Substitutions in a minibinder against a phage gp6-like head-tail connector protein

A helical leucine, surrounded by a mixture of nonpolar, amide and acidic side chains, marked the site examined on the phage gp6-like head-tail connector protein from Xanthobacteraceae. A 70-residue minibinder faced this surface with two helices and the loop between them. All structures and effects on binding described here were computed estimates, and none was tested by experiment.

Target sequence: MLTIVTPADDRNLLSIEQLRVAAGFASSDASHDMDLARIGLGVSDRIARECGIAGDGVRPPTLKRETVEQTFRLSCPVSLLLLARRFVSGVTSVSIDGEAAATSDYELDASAGMLRRLRESRPAMWQPATVVITYAAGFDDVPGDLVLAASVAVQEQWSATQRDPLLKRDRVDGIGEQEFWVGGIGGAVPGAFSSTVQALLEPFRTMWVS

Starting binder sequence: SNVEGMSLKEVLRFVASFMREHHNDIEAREIIMKMAVNLSKAQKSDDPQKYKKKIQKLYEELQRLLAAQQ

Folding the sequences together gives this model.
């Protein structure tokens, strides 16, 4: 079971300056910031879903750094605990049946997304217990490939809004207008990401094996 | 490197390689993002060479920036 302890301050993968550049404006041109921020957030949330980022079923999943809590209810000994979120930067705490474990009693394998049990600095087993792990996952500094993917996706969405002025109308019952705004606010954007965006996202997709 | 002679797939790999190396350089990153914007336009254009030419100019600007930082 996964719970968000500290949500990301901003789920947008791009800064406002980067959003302006992605849409074709000077990085100092603030005239479209509200629309750009909204489009950027929708793109960023969709990218997280396309990458298979685990959520808590309530908040939109994100590739931006969050502190999460994951509960393991172990009925048999195991050598490793598989963390639900990728891109783990650190473990804040581990609790075993409500008792805090010392940092010397476990080891993060960040590249594999796994938590190993240690005893006297040697590999050991996690015994049957309720283990609660609090850890930081996701990016403070967004990697260049994600910046590039988000920039292309924002440009594509921004261009769509400029080609059809009817898509920018504030009509609640409008088929195209309602669908467009929902897509721009973290909902599903109609159509798949371009092959360019999909290729850039590949290193960040959740692996299905182990 | 001659961007105008590359396929769009090759241009993507080229641009992405610079972003991986220079993502912490704010000035370089801005130029690389502009290259990516033009790549997206090239992929949707009847005349992708127009946008590859713009990418080539941006690449030359990036080279001048990186050389000045040494």
């Amino acid at each position: 079971m996964l719970t968000i302890v500290t949500p990301a301050d901003d789920r947008n993968l791009l800064s406002i300056e980067q959003l302006r550049v992605a849409a074709g404006f000077a990085s100092s041109d603030a005239s479209h910031d509200m629309d750009l921020a909204r489009i950027g957030l929708g793109v960023s949330d969709r990218i997280a879903r396309e990458c298979g980022i685990a959520g808590d079923g309530v908040r939109p999943p994100t590739l931006k750094r969050e502190t999460v809590e994951q509960t393991f209810r172990l009925s048999c000994p195991v050598s490793l605990l598989l963390l639900a979120r990728r891109f783990v930067s650190g473990v804040t705490s581990v609790s075993i049946d409500g008792e805090a474990a010392a940092t010397s009693d476990y080891e993060l394998d960040a590249s594999a997304g796994m938590l190993r049990r240690l005893r006297e600095s040697r590999p050991a087993m996690w015994q049957p217990a309720t283990v609660v792990i609090t850890y930081a996952a996701g990016f403070d500094d967004v990697p260049g490939d994600l910046v590039l993917a988000a920039s292309v996706a924002v440009q594509e969405q921004w261009s769509a809004t400029q080609r059809d002025p009817l898509l920018k109308r504030d009509r609640v019952d409008g088929i195209g207008e309602q669908e467009f705004w929902v897509g721009g606010i973290g909902g599903a954007v109609p159509g798949a990401f371009s092959s360019t965006v999909q290729a850039l996202l590949e290193p960040f997709r959740t692996m299905w094996v182990s | 490197s001659n961007v105008e002679g590359m396929s769009l797939k090759e241009v993507l790999r080229f641009v992405a390689s610079f972003m991986r190396e220079h993502h912490n350089d704010i000035e370089a990153r801005e130029i690389i993002m502009k290259m990516a914007v033009n790549l997206s336009k090239a992929q949707k254009s009847d005349d992708p060479q127009k946008y590859k030419k713009k990418i080539q100019k941006l690449y030359e600007e990036l080279q001048r920036l990186l050389a000045a930082q040494q």

In the starting model, the binder's first helix lay against target G144, D145, L148, T196 and L200. Its second helix ran from target Q18, V21 and A22, past L148, to Q155 and E156. Each trial made one substitution in the current lead, the best-ranked design up to that point.

Trial 1. With V15F, in the first helix, the design ranked far better than the start and became the current lead. Valine had rested against target L148, whereas phenylalanine only grazed it. Elsewhere, binder K41 gained contact with target Q155 and binder K44 formed a salt bridge with target E156, while binder Q43 lost its hydrogen bond and packing with target T196. The larger nonpolar side chain may have adjusted how the helices sat, but its own contacts did not explain the gain.

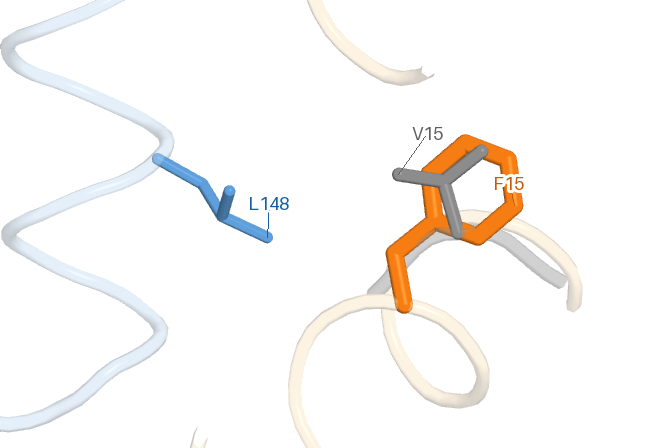
V15F is shown beside target L148, with the old side chain in gray, the new one in orange and the target residue in blue. Here and below, any dashes link polar atoms that lie close in one sampled model; the text follows the consensus of the predictions, so the two can differ.

Trial 2. A36H, in the second helix, ranked far worse and was discarded. Alanine had lain in light contact with target L148 and V152, and the histidine variant could not be placed reliably on the target. A bulky, polar ring probably fitted poorly where a methyl group had faced nonpolar side chains.

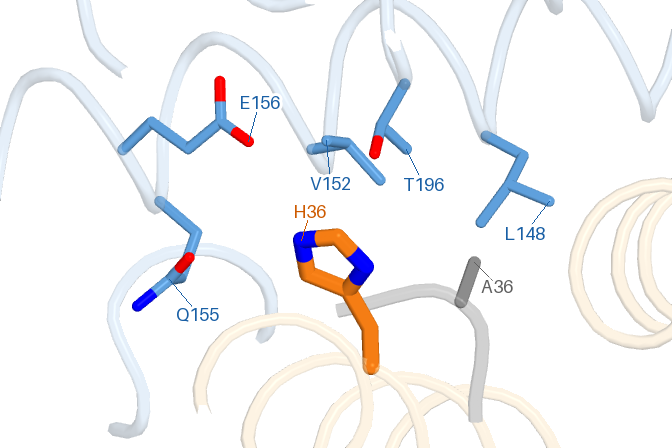
A36H is shown with target L148, V152, Q155, E156 and T196.

Trial 3. The first-helix substitution M19H was expected to give a much weaker binder, so methionine stayed. It had stretched across target G144, V147 and L148, whereas the variant had no dependable binding arrangement. A flexible, nonpolar chain can follow the shallow surface beside a glycine, which the shorter, more polar histidine presumably could not do.

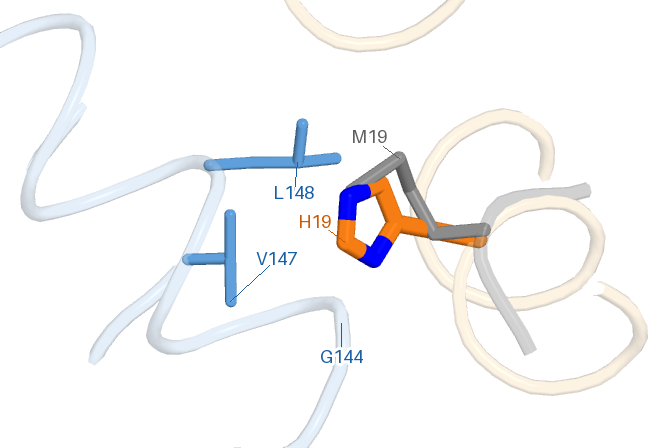
M19H is shown with target G144, V147 and L148.

Trial 4. After L12K, also in the first helix, the modelled interface deteriorated sharply, and the current lead was retained. Leucine had covered target T196 and L200; with lysine, the binder's placement became uncertain. The likely cost was that of bringing a charge, which prefers water, onto a largely nonpolar patch.

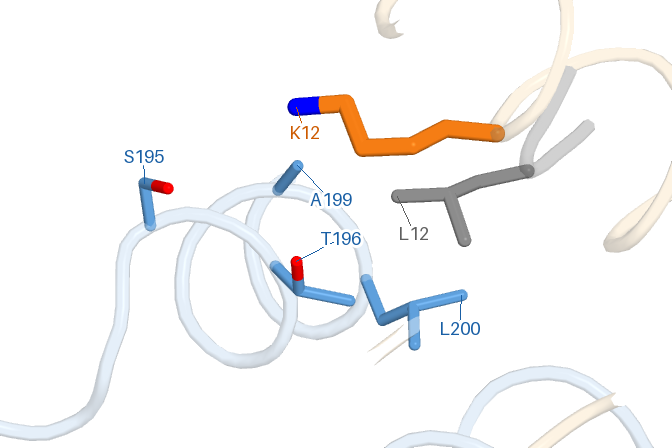
L12K is overlaid on the earlier design's pose, near target S195, T196, A199 and L200.

Trial 5. V37E, in the second helix, ranked far worse and was not kept. Valine had leaned against target Q155, and no trustworthy pose emerged for glutamate. Although glutamine has a polar tip, its methylene groups can support nonpolar packing, and a longer, charged side chain may have been hard to accommodate against them.

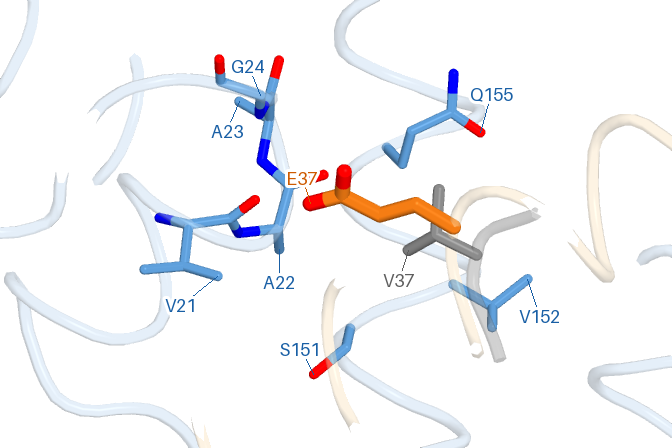
V37E is overlaid on the earlier design's pose, near target V21, A22, S151, V152 and Q155.

Trial 6. With I32F, in the second helix, the design was expected to be a much weaker binder and was set aside. Isoleucine had contacted target L148, but the variant's position on the target was unresolved. Since both side chains are hydrophobic, the size and flat shape of the ring were a more plausible cause than polarity.

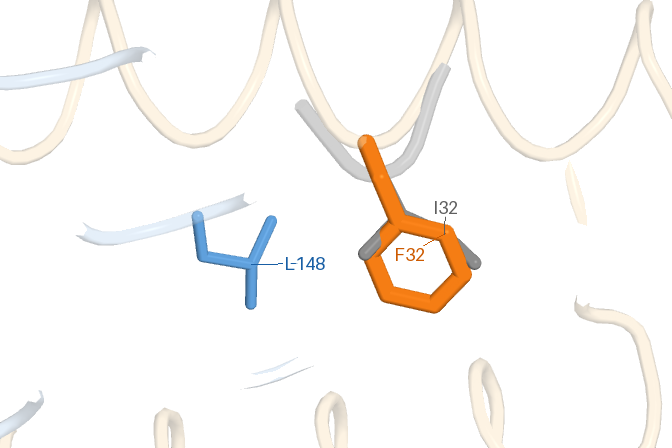
I32F is overlaid on the earlier design's pose, beside target L148.

Trial 7. R29P, early in the second helix, ranked worse, leaving the current lead in place. Arginine had brushed target Q18 and V147, whereas proline made no consistent contact. Binder R20 gained packing with target D145, but binder M33, K34 and K41 lost theirs with target V147, V21 and Q155, respectively. Proline lacks the backbone amide hydrogen used in helical hydrogen bonding and may have distorted this helix.

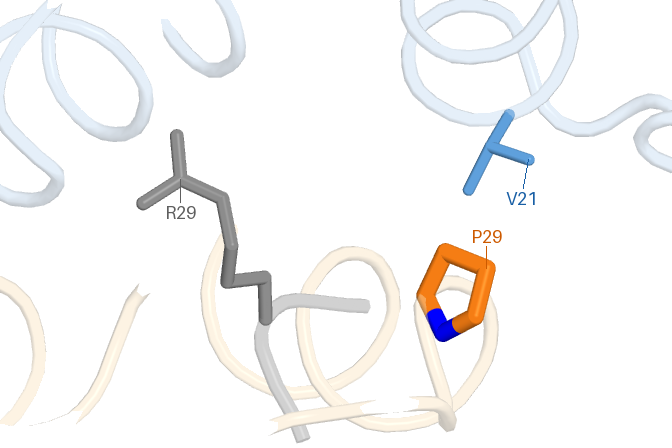
R29P is shown near target V21, with the old binder overlaid on the new pose.

Trial 8. R29Y, at the same position, greatly improved the modelled interface and was carried forward. In place of arginine's marginal contacts, tyrosine settled against target Q18, V21, V147 and S151, and hydrogen-bonded to S151 and the backbone of Q18. Binder R13 gained a salt bridge with target D145, binder H23 a backbone hydrogen bond to target Q18, and binder I26 contact with target E17. Binder M33 lost packing with target Q18 and V147, as did binder K34 with target V21. The ring appeared to fill a space between target helices while its hydroxyl found polar partners, which neither arginine nor proline had achieved.

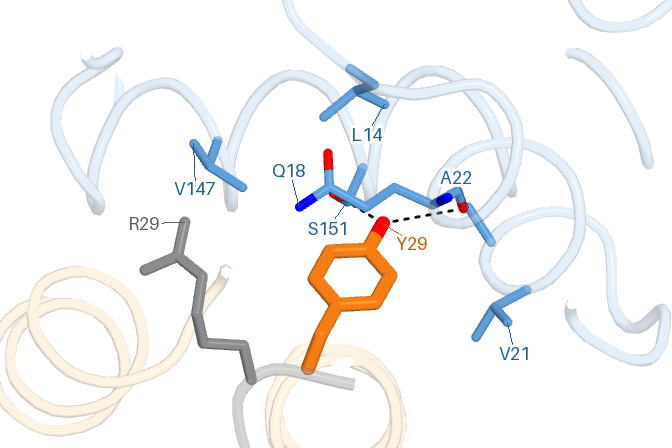
R29Y is shown with target L14, Q18, V21, A22, V147 and S151.

Trial 9. With S40L, further along the second helix, the modelled interface deteriorated, and serine was retained. Serine had hydrogen-bonded to target E156 and T196; leucine kept contact with T196 and reached target V152 but could not form those bonds. Binder H23 gained contact with target G144. However, binder K9 lost a salt bridge with target E202, and binder R13 lost its links to target D145 and the A199 backbone. Added nonpolar contact apparently did not repay the lost polar interactions.

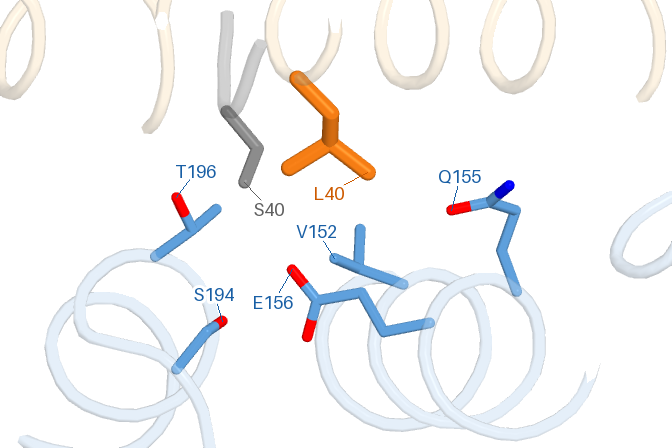
S40L is shown with target V152, Q155, E156, S194 and T196.

Trial 10. F15I, in the first helix, ranked better and became the current lead. Isoleucine sat against target L148, which phenylalanine had only skimmed. Binder H23 gained hydrogen bonds to target D141 and the V142 backbone, and binder I26 reached target S27, although the links from binder K9 to target E202 and from binder R13 to target D145 and A199 disappeared. Valine had also contacted L148, so that contact alone could not explain the order. The position may have favored more bulk than valine, with a branched chain fitting better than a ring.

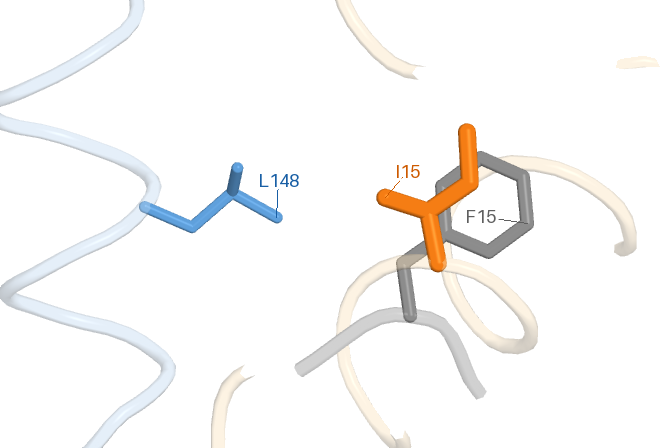
F15I is shown beside target L148.

Trial 11. E30A, in the second helix, ranked about the same as the current lead and was not adopted. Glutamate had lain against target V21, which alanine scarcely reached. Neither that contact nor the negative charge seemed to contribute much.

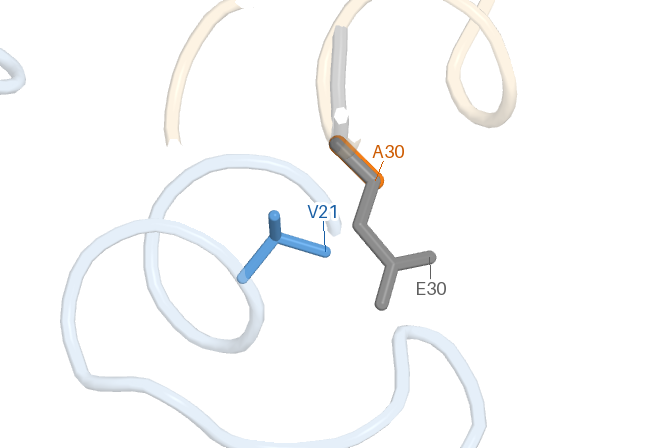
E30A is shown beside target V21.

Trial 12. Q43N, late in the second helix, left the ranking essentially unchanged, and glutamine stayed. Both amides hydrogen-bonded to target T196, although binder L12 lost its packing with that residue in the variant. The shorter side chain appeared to serve the same polar role.

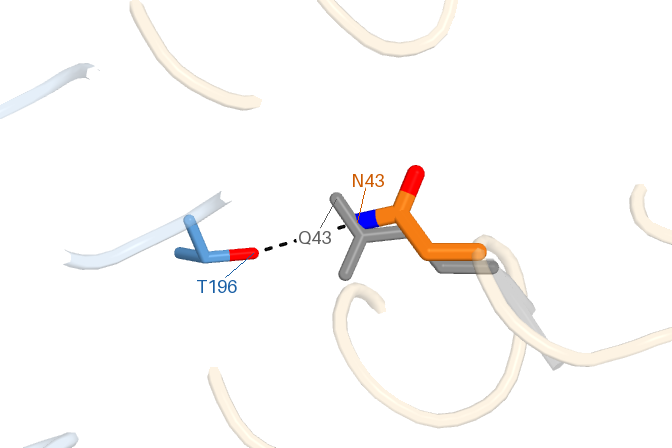
Q43N is shown beside target T196.

Trial 13. With I26R, at the start of the second helix, predicted binding was comparable, and the current lead stood. Isoleucine had contacted target E17, Q18 and S27, of which arginine kept only S27. Binder Y29 gained packing with target V147 and binder E30 a hydrogen bond to target S27, possibly offsetting the loss.

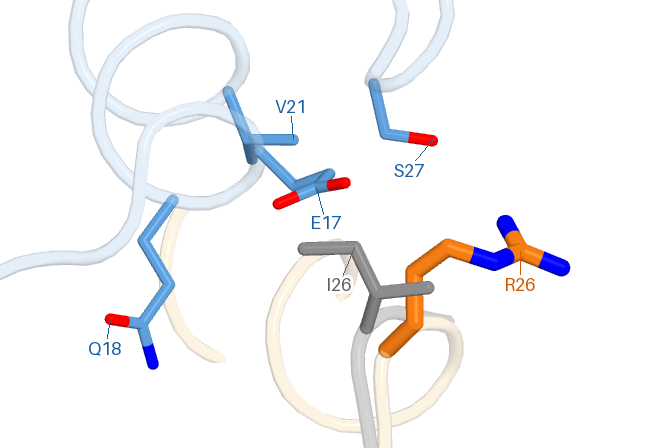
I26R is shown with target E17, Q18, V21 and S27.

Trial 14. The first-helix substitution A16R ranked about level with the current lead and was not kept. Alanine had made only glancing contact with target D145, L148 and L200. Arginine lay along D145 and L200, and binder Y29 gained contact with target V147. No salt bridge accompanied the new charge, which may explain why the longer reach brought no clear benefit.

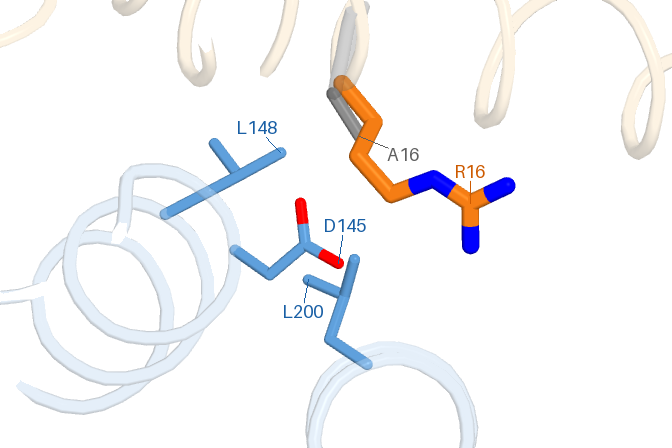
A16R is shown with target D145, L148 and L200.

Trial 15. After R20M, also in the first helix, the design was expected to bind about as well, and arginine was retained. Methionine gave up the salt bridge with target D145 but remained against that residue and also contacted target G144. Binder R13 formed a salt bridge with D145 instead, perhaps compensating.

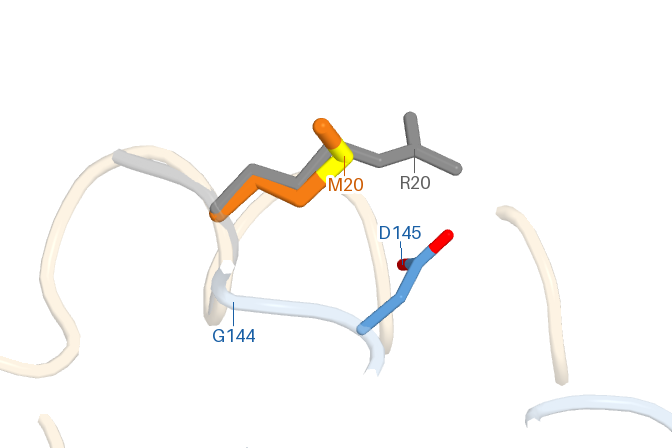
R20M is shown with target G144 and D145.

Trial 16. A36V, in the second helix, made no appreciable difference to the ranking and was not carried forward. Like alanine, valine touched target L148 and V152 only lightly, while binder I15 and V37 lost packing with target L148 and Q155, respectively. Taken with A36H, this suggested room for a small nonpolar side chain but not for a larger, polar ring.

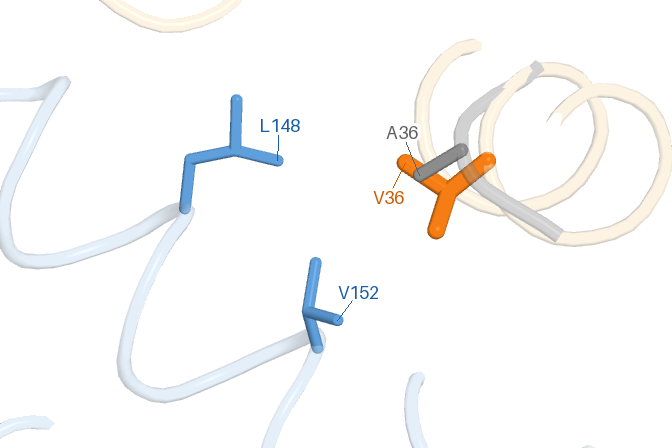
A36V is shown with target L148 and V152.

Trial 17. H23N, in the connecting loop, ranked much the same, and histidine stayed. Asparagine preserved the backbone hydrogen bond to target Q18 and the contact with target V147. It lost contact with target G144 and the hydrogen bonds to target D141 and the V142 backbone, which suggested that these added little.

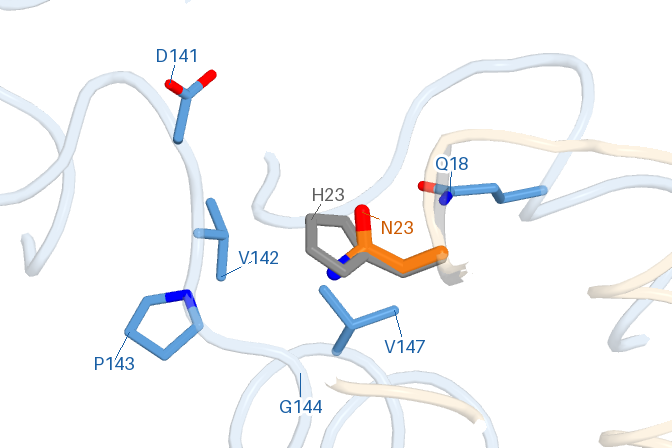
H23N is shown with target Q18, D141, V142, P143, G144 and V147.

The best design overall was that of trial 10, which differed from the start by V15I and R29Y. It ranked far better than the starting design, and its interface was predicted with confidence.

Final binder sequence: SNVEGMSLKEVLRFIASFMREHHNDIEAYEIIMKMAVNLSKAQKSDDPQKYKKKIQKLYEELQRLLAAQQ

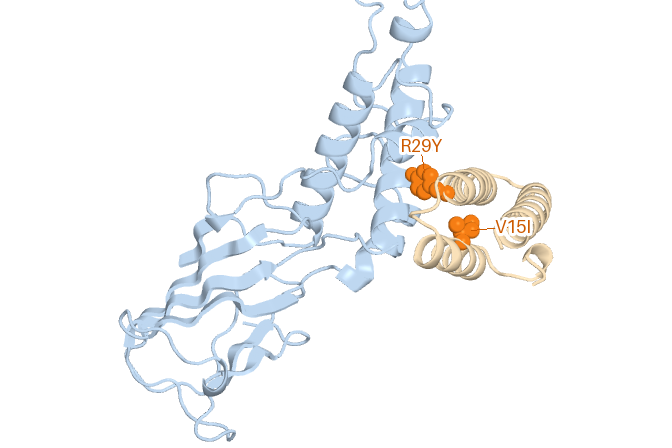
The whole final complex is shown with the target in pale blue, the binder in pale orange and the side chains that differ from the start as orange spheres.

Overall, the predictions favored a binder with an aliphatic face over target L148 and its neighbors. This comprised binder L12 against target T196 and L200, binder I15 against target L148, and binder M19 across target G144, V147 and L148. On the second helix, isoleucine was preferred to phenylalanine at position 32, binder V37 met target Q155, and binder M33, which was never varied, met target V21, A22 and S151. Tyrosine was strongly favored at binder position 29, where it combined ring packing with hydrogen bonds to target Q18 and S151.

Around this core, the predictions favored a small nonpolar residue at binder position 36 and serine over leucine at 40, and accepted either amide at 43. Binder positions 16, 20, 23, 26 and 30 each tolerated the alternative tried. The substitutions to avoid, according to the models, were lysine at 12, glutamate at 37, histidine at 19 or 36, phenylalanine at 32, leucine at 40 and proline at 29, most of which brought charge, polarity or a bulky ring into the binder's nonpolar face.